# Nanobody contacts on a DUF4873 domain-containing protein

The surface covered by the binder lay across several strands and adjoining loops of a DUF4873 domain-containing protein from Streptomonospora salina. It mixed valine, alanine and glycine with charged residues of both signs. The binder was a 116-residue nanobody. Nothing was tested at the bench: all structures and all effects on binding came from computation.

Target sequence: MSGMGDDEEEYHGPATVVAGGAEAAVEVHVSGHFDPLVGGYRWVGRISADPAVDAAYAAGDTAAVVRTPDGYAAEGKLTETNVWGGYRIVGTGTPPFAVPQVAPDD

Starting nanobody sequence: QVQLVESGGGLVRTGGSLRLSCAASGSLGPLSRRKWYRQAPGLQREWIATITSFGDTSYASSVEGRFTGSRENEETVYLYLNNLEPEDTAVYYCEVLDLRTPESYWGQGTQVTVSS

Computed backbone of the complex, before any changes:
């Protein structure tokens, strides 16, 4: 994909998810982009199945924090599960992975 | 580090309303997730509401339709308690999570007492 605003950043690998007051070691695949309609960065991903995440989702406590290596973290909302037991997560703002920085005025 | 102050609790009659406030300051990111919990005497702490860093809300079934959370700004969120009943009597706590660590910060709580 080429052109302005079409760079998509992503992370695929291990992560810690905090849901329902519990930490869980999971695998995630998250990606994001700047959404000009919202005027902000938007990211979406999938989280592998985990009993702690299941418990939080079943209780309606769908806010979860995704933490990836090197100290990146972001909050998202668990929005749906699939037959394999994993979860879709969505968030707005800074994503839980490194986004290349351009620092023209550092 | 993070300082967190709940306020707005008090004594109210059945059917009444209160607005709880949760103000957090410190070295958190520009917006942080807030959760509300409550603990009635002799019971376990119960999650009741979440206001995400981006403004979405979710509620436990026991309070949905009666309680409403909202974010005023990066530091302050509110929880509006409506149609209060005696079983809502509890100490209400706000939690903020440092997004870069699993560290949670809690306030001292604010007492809500609902008389019949």

Residues are numbered sequentially along each chain, without an antibody numbering scheme. Every change was made in the nanobody, and each trial was built on and compared with the running best.

In the starting model, Arg33 and Lys35 of the binder's CDR1 formed salt bridges with target Glu75 and Asp61, respectively. CDR2 reached target Asp61, Glu75 and Lys77, while Leu97, Leu99 and Pro102 of CDR3 covered a patch around target Val18 and Val65.

## CDR3 at the valine patch

Trial 1 changed leucine 97 to isoleucine, which came out ahead in the prediction and became the running best. Both side chains rested against target Val18 and Val65, a nonpolar pair suited to either isomer. Elsewhere, binder Arg33 exchanged its salt bridge to target Glu75 for a backbone hydrogen bond. These contacts did not clearly explain the gain.

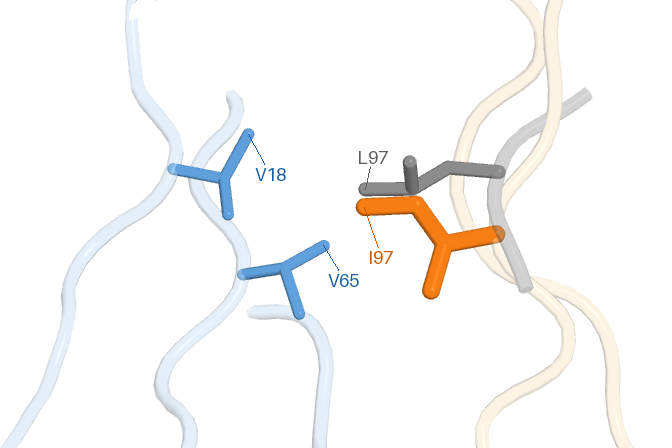
Leucine 97 to isoleucine beside target Val18 and Val65, with the old side chain gray, the new one orange and target residues blue. Dashes in these pictures mark polar contacts in a single prediction; a bond that most other predictions lack is treated as absent in the text.

## The region around Asp61 and Glu75

In trial 2, lysine 35 to histidine was predicted to be severely damaging. The lysine had formed a salt bridge with target Asp61, and the variant could not be placed reliably on the target. Histidine is shorter and mostly uncharged at neutral pH, so it probably could not sustain that pairing.

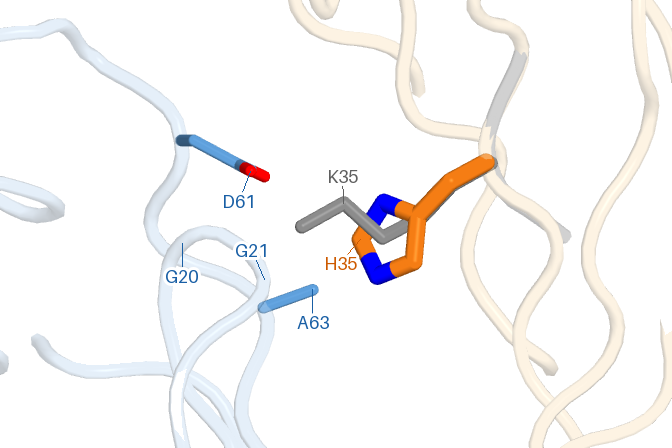
Lysine 35 to histidine, laid onto the earlier pose, with target Gly20, Gly21, Asp61 and Ala63.

Trial 3 combined arginine 33 to phenylalanine, lysine 35 to methionine, tyrosine 59 to methionine and proline 102 to threonine, and the calculation strongly disfavored the set. Arg33 had lain against target Ala63, Val65 and Glu75, and Pro102 against target Arg67 and Ala73; Tyr59 had no stable contact. No dependable complex emerged. Losing the charge opposite target Asp61 was a plausible cause, but the changes could not be separated.

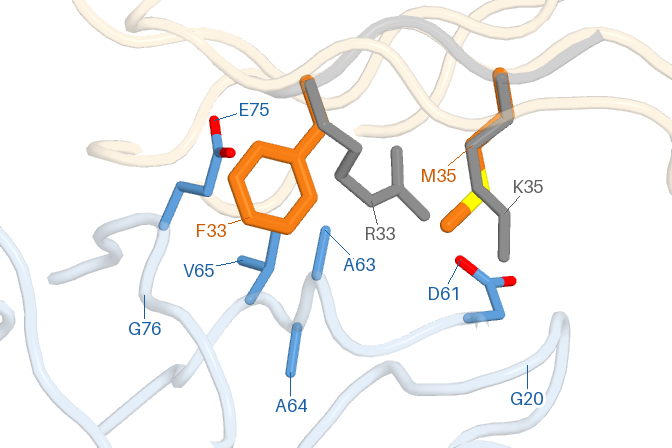
Arginine 33 to phenylalanine and lysine 35 to methionine, laid onto the earlier pose, near target Asp61, Ala63, Val65 and Glu75.

With serine 32 to arginine, in trial 4, predicted binding was much weaker. The serine had only grazed target Val65 and Glu75, and the variant's placement was uncertain. Although arginine could in principle pair with the glutamate, its bulk may have been hard to accommodate in this part of CDR1.

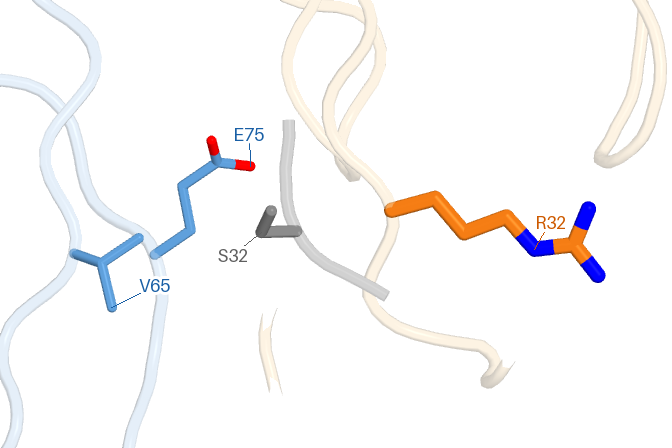
Serine 32 to arginine near target Val65 and Glu75.

Trial 5, phenylalanine 54 to arginine, fell far behind in the prediction. This CDR2 ring had rested against target Glu75, and without it no convincing binding mode was found. Arginine presumably replaced the broad nonpolar surface poorly, and it may have brought a positive charge too near target Lys77.

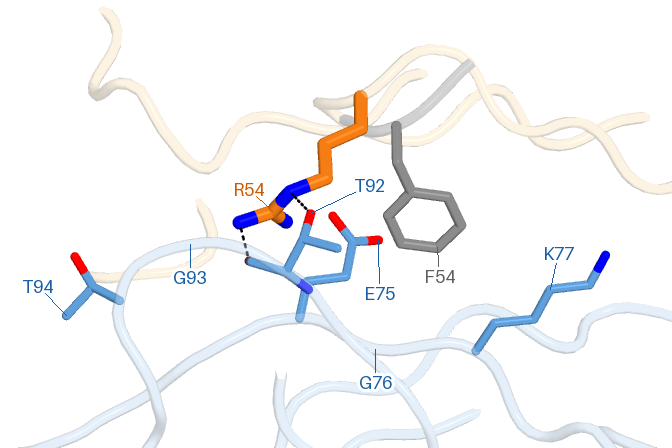
Phenylalanine 54 to arginine near target Glu75, Gly76, Lys77 and Thr92.

In trial 6, arginine 33 to isoleucine was favored by the calculation and was carried forward. Of the arginine's contacts with target Ala63, Val65 and Glu75, isoleucine kept only the packing against Glu75. Binder Lys35, however, gained packing against target Asp61 and Ala63 and a hydrogen bond to the Ala63 backbone, while binder Ile97 lost touch with target Val18. A shorter residue at 33 may have let the lysine settle closer.

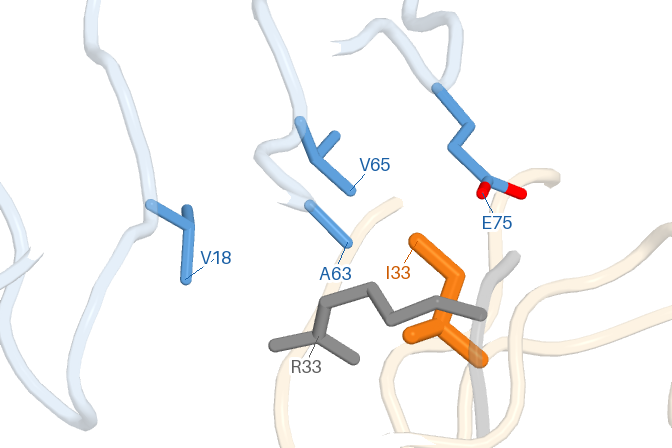
Arginine 33 to isoleucine with target Val18, Ala63, Val65 and Glu75.

## The CDRs along the target's strands

Trial 7 changed isoleucine 33 to phenylalanine, phenylalanine 54 to methionine, isoleucine 97 to glutamate and leucine 99 to methionine. Together they were predicted to be highly damaging. Phe33 spread over target Ala63, Ala64, Val65 and Glu75, and Met99 added target Ala73 to the leucine's contacts. Yet binder Lys35 lost the contacts gained in trial 6, Glu97 gave up packing against target Val65, and Met54 only brushed target Thr92. Crowding at 33 and a charge beside the valines were both possible causes.

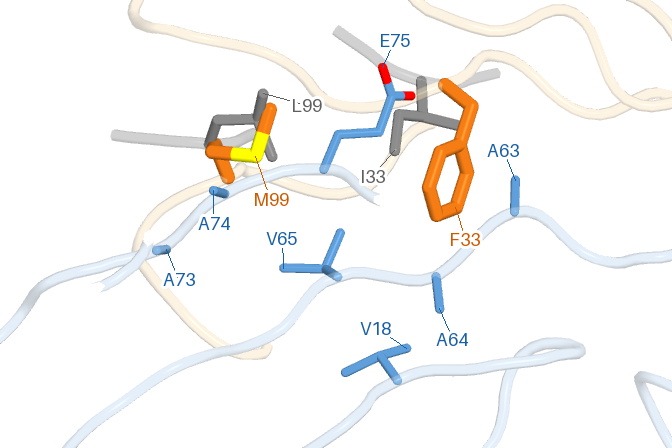
Leucine 99 to methionine and isoleucine 33 to phenylalanine, with target Val18, Ala63, Val65, Ala73 and Glu75.

Trial 8 brought together leucine 31 to tyrosine, serine 32 to threonine, serine 58 to asparagine and isoleucine 97 to leucine, the last reversing trial 1. Predicted binding was stronger, and this became the running best. Positions 31 and 32 had no persistent contact before or after. Unlike the serine, Asn58 in CDR2 hydrogen-bonded to the backbone of target Gly60, and Leu97 reached target Val18 as well as Val65. Backbone hydrogen bonding to target Arg67 passed from binder Pro102 to Asp98 and Thr101. No single change could be credited from this trial.

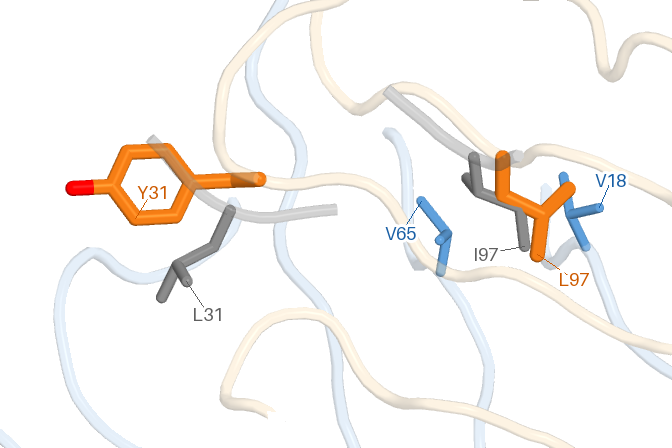
Isoleucine 97 to leucine and leucine 31 to tyrosine, with target Val18 and Val65.

Arginine 100 to leucine, in trial 9, was heavily disfavored by the calculation. This CDR3 arginine had made no lasting contact with the target, yet the variant had no well-defined position on it. The contacts offered no explanation.

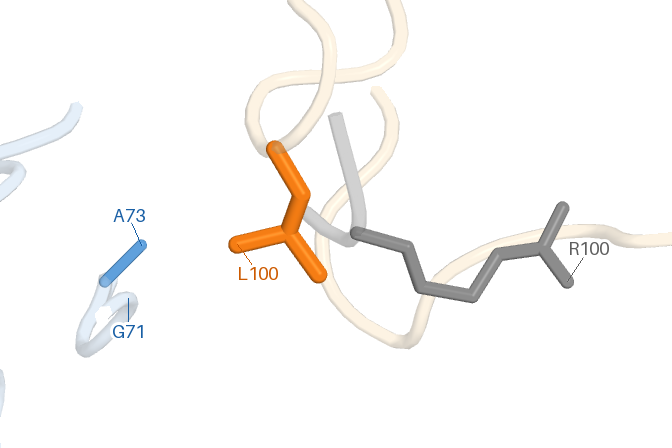
Arginine 100 to leucine near target Gly71 and Ala73.

Trial 10 changed isoleucine 33 to threonine, which was predicted to be advantageous and was kept. The isoleucine had lain against target Glu75, whereas threonine only skimmed target Asp61 and Ala63, and the nanobody shifted on the surface. Binder Tyr31 now met Glu75, and binder Trp47 and Thr50 hydrogen-bonded to the backbone of target Ala59, in a helix. In exchange, binder Lys35 lost its hydrogen bond to Ala63, and binder Tyr37 left target Gly20 and Gly21. The smaller residue seemed to help by allowing its neighbors a different fit.

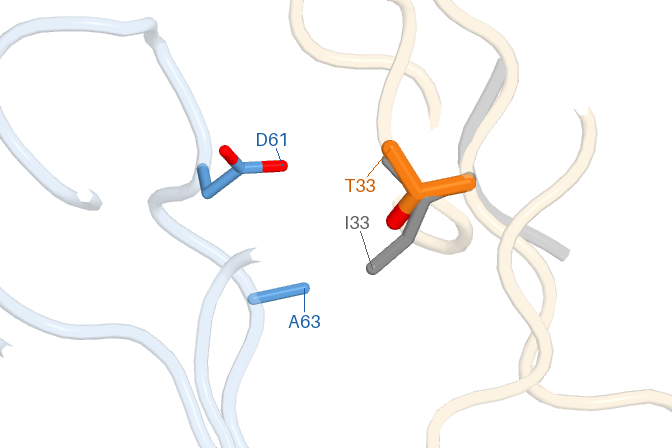
Isoleucine 33 to threonine near target Asp61 and Ala63, with the old binder laid onto the new pose.

In trial 11, proline 102 to leucine came out far behind in the prediction. Leucine retained the proline's packing against target Val18 and Glu23 and added target Arg67, so lost contacts did not account for the result. The proline ring may have been holding CDR3 in a useful shape.

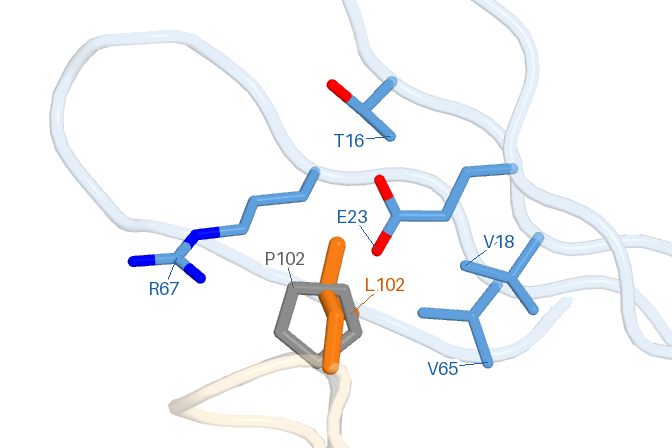
Proline 102 to leucine near target Val18, Glu23, Val65 and Arg67, with the old binder laid onto the new pose.

Trial 12 changed tyrosine 31 to threonine, and predicted binding was far weaker. Since the shift in trial 10, the tyrosine had rested against target Glu75; the variant yielded no reliable arrangement. Threonine was probably too short to cover the surface that the ring had reached.

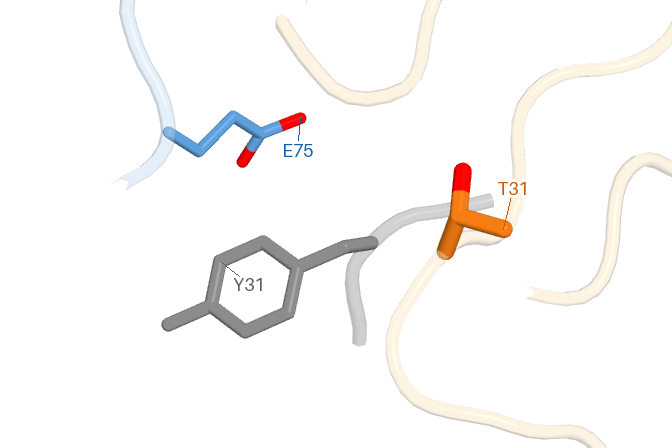
Tyrosine 31 to threonine, laid onto the earlier pose, beside target Glu75.

## CDR2 and the Gly60 loop

Trial 13 paired asparagine 58 to tyrosine with leucine 97 to proline, a combination predicted to be very damaging. Asn58 had packed against target Gly60 and hydrogen-bonded to its backbone, while Leu97 had by now moved onto target Gly20 and Gly21. The variant could not be positioned with confidence. Tyrosine may have been too large for the loop, or proline may have distorted the base of CDR3.

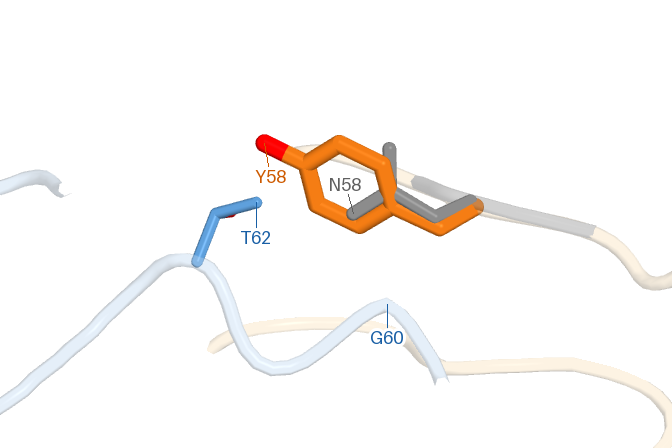
Asparagine 58 to tyrosine, laid onto the earlier pose, near target Gly60 and Thr62.

Trial 14 returned asparagine 58 to serine alone, which the calculation strongly disfavored. Serine lost the hydrogen bond and made only glancing contact with target Ala59 and Gly60. Binder Trp47 also let go of Ala59, and binder Lys35 lost its packing against target Asp61, although binder Tyr31 gained target Val65. This isolated the value of Asn58 in the current design: its longer amide side chain apparently reached the exposed backbone and steadied nearby contacts.

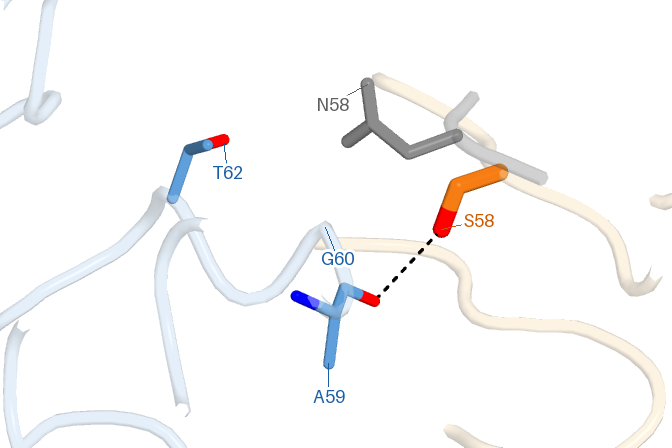
Asparagine 58 to serine with target Ala59, Gly60 and Thr62.

In trial 15, threonine 52 to aspartate finished far behind in the prediction. Aspartate kept the threonine's contact with target Ala63 and even added a salt bridge to target Lys77. The cost of stripping water from a carboxylate against alanine, close to the binder's own Asp56, may have outweighed the new pairing.

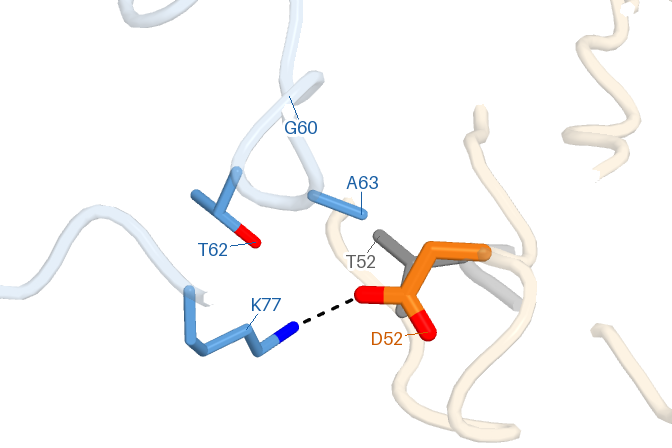
Threonine 52 to aspartate with target Gly60, Thr62, Ala63 and Lys77.

## CDR3 beside Val65 and Arg67

Trial 16 combined arginine 100 to leucine with threonine 101 to leucine; the pair came out ahead in the prediction and became the running best. Position 100 kept its backbone hydrogen bond to target Arg67, and position 101 remained in slight contact with that residue. Binder Tyr31 gained target Val65, while binder Leu97 lost target Gly21. Removing a positive charge near Arg67 might have helped in this pose, but the same change at 100 had been strongly disfavored in trial 9. The difference could have come from Leu101, from Thr33 and the shifted pose, or from both.

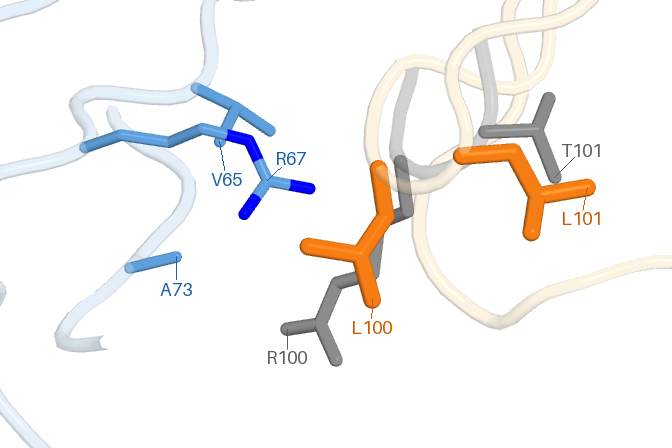
Arginine 100 to leucine and threonine 101 to leucine near target Val65, Arg67 and Ala73.

With leucine 99 to tyrosine, in trial 17, predicted binding was much weaker. The leucine had nestled among target Val18, Ala63 and Val65, and the variant gave no trustworthy complex. This nonpolar patch probably suited a compact aliphatic group better than a long ring ending in a hydroxyl.

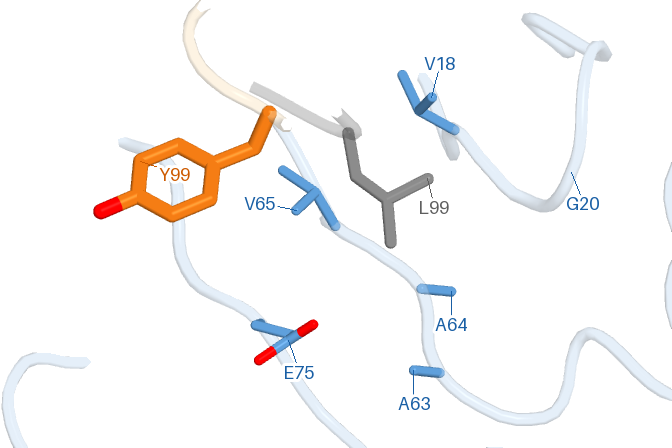
Leucine 99 to tyrosine, laid onto the earlier pose, among target Val18, Ala63, Val65 and Glu75.

## The resulting interface

The best design overall came from trial 16. It stood far ahead of the start in the prediction, and its interface was modelled with confidence. It carried Tyr31, Thr32, Thr33, Asn58, Leu100 and Leu101, with position 97 back at its original leucine.

Final nanobody sequence: QVQLVESGGGLVRTGGSLRLSCAASGSLGPYTTRKWYRQAPGLQREWIATITSFGDTNYASSVEGRFTGSRENEETVYLYLNNLEPEDTAVYYCEVLDLLLPESYWGQGTQVTVSS

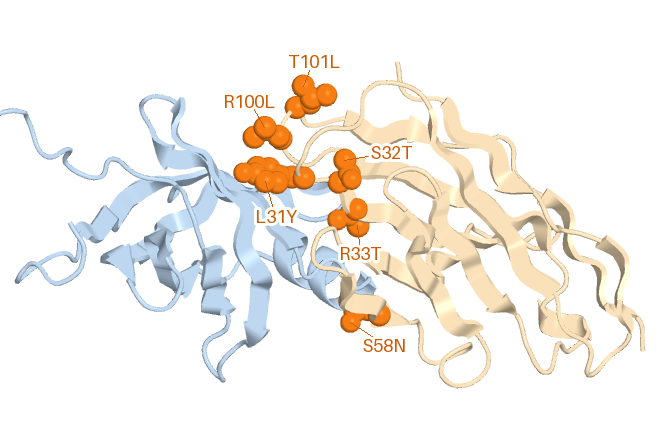
The final complex, with the target pale blue, the binder pale orange and side chains that differ from the start shown as orange spheres.

On the binder, the predictions favored lysine at 35 opposite target Asp61 and asparagine at 58 to hydrogen-bond with target Gly60 and Thr62. They favored aromatic rings at 31, over target Val65 and Glu75, and at 54, over target Ala63 and Glu75 through Lys77. Leucine at 99 suited the target's valine patch, with proline at 102 against target Val18 and Glu23. Small, uncharged threonine was preferred at 33 and 52. Binder Trp47 and Thr50 held the backbone of target Ala59, while binder Ser53 and Asp56 engaged target Glu75 and Lys77, though none of these was varied.

The calculations argued against arginine at 32 or 54, aspartate at 52, shorter side chains at 31, 35 or 58, and bulkier ones at 99 or 102. Leucine at 100 was favored only alongside Leu101 and Thr33. An added contact, even a salt bridge, was not enough: the predictions favored side chains that let their neighbors stay seated on the target.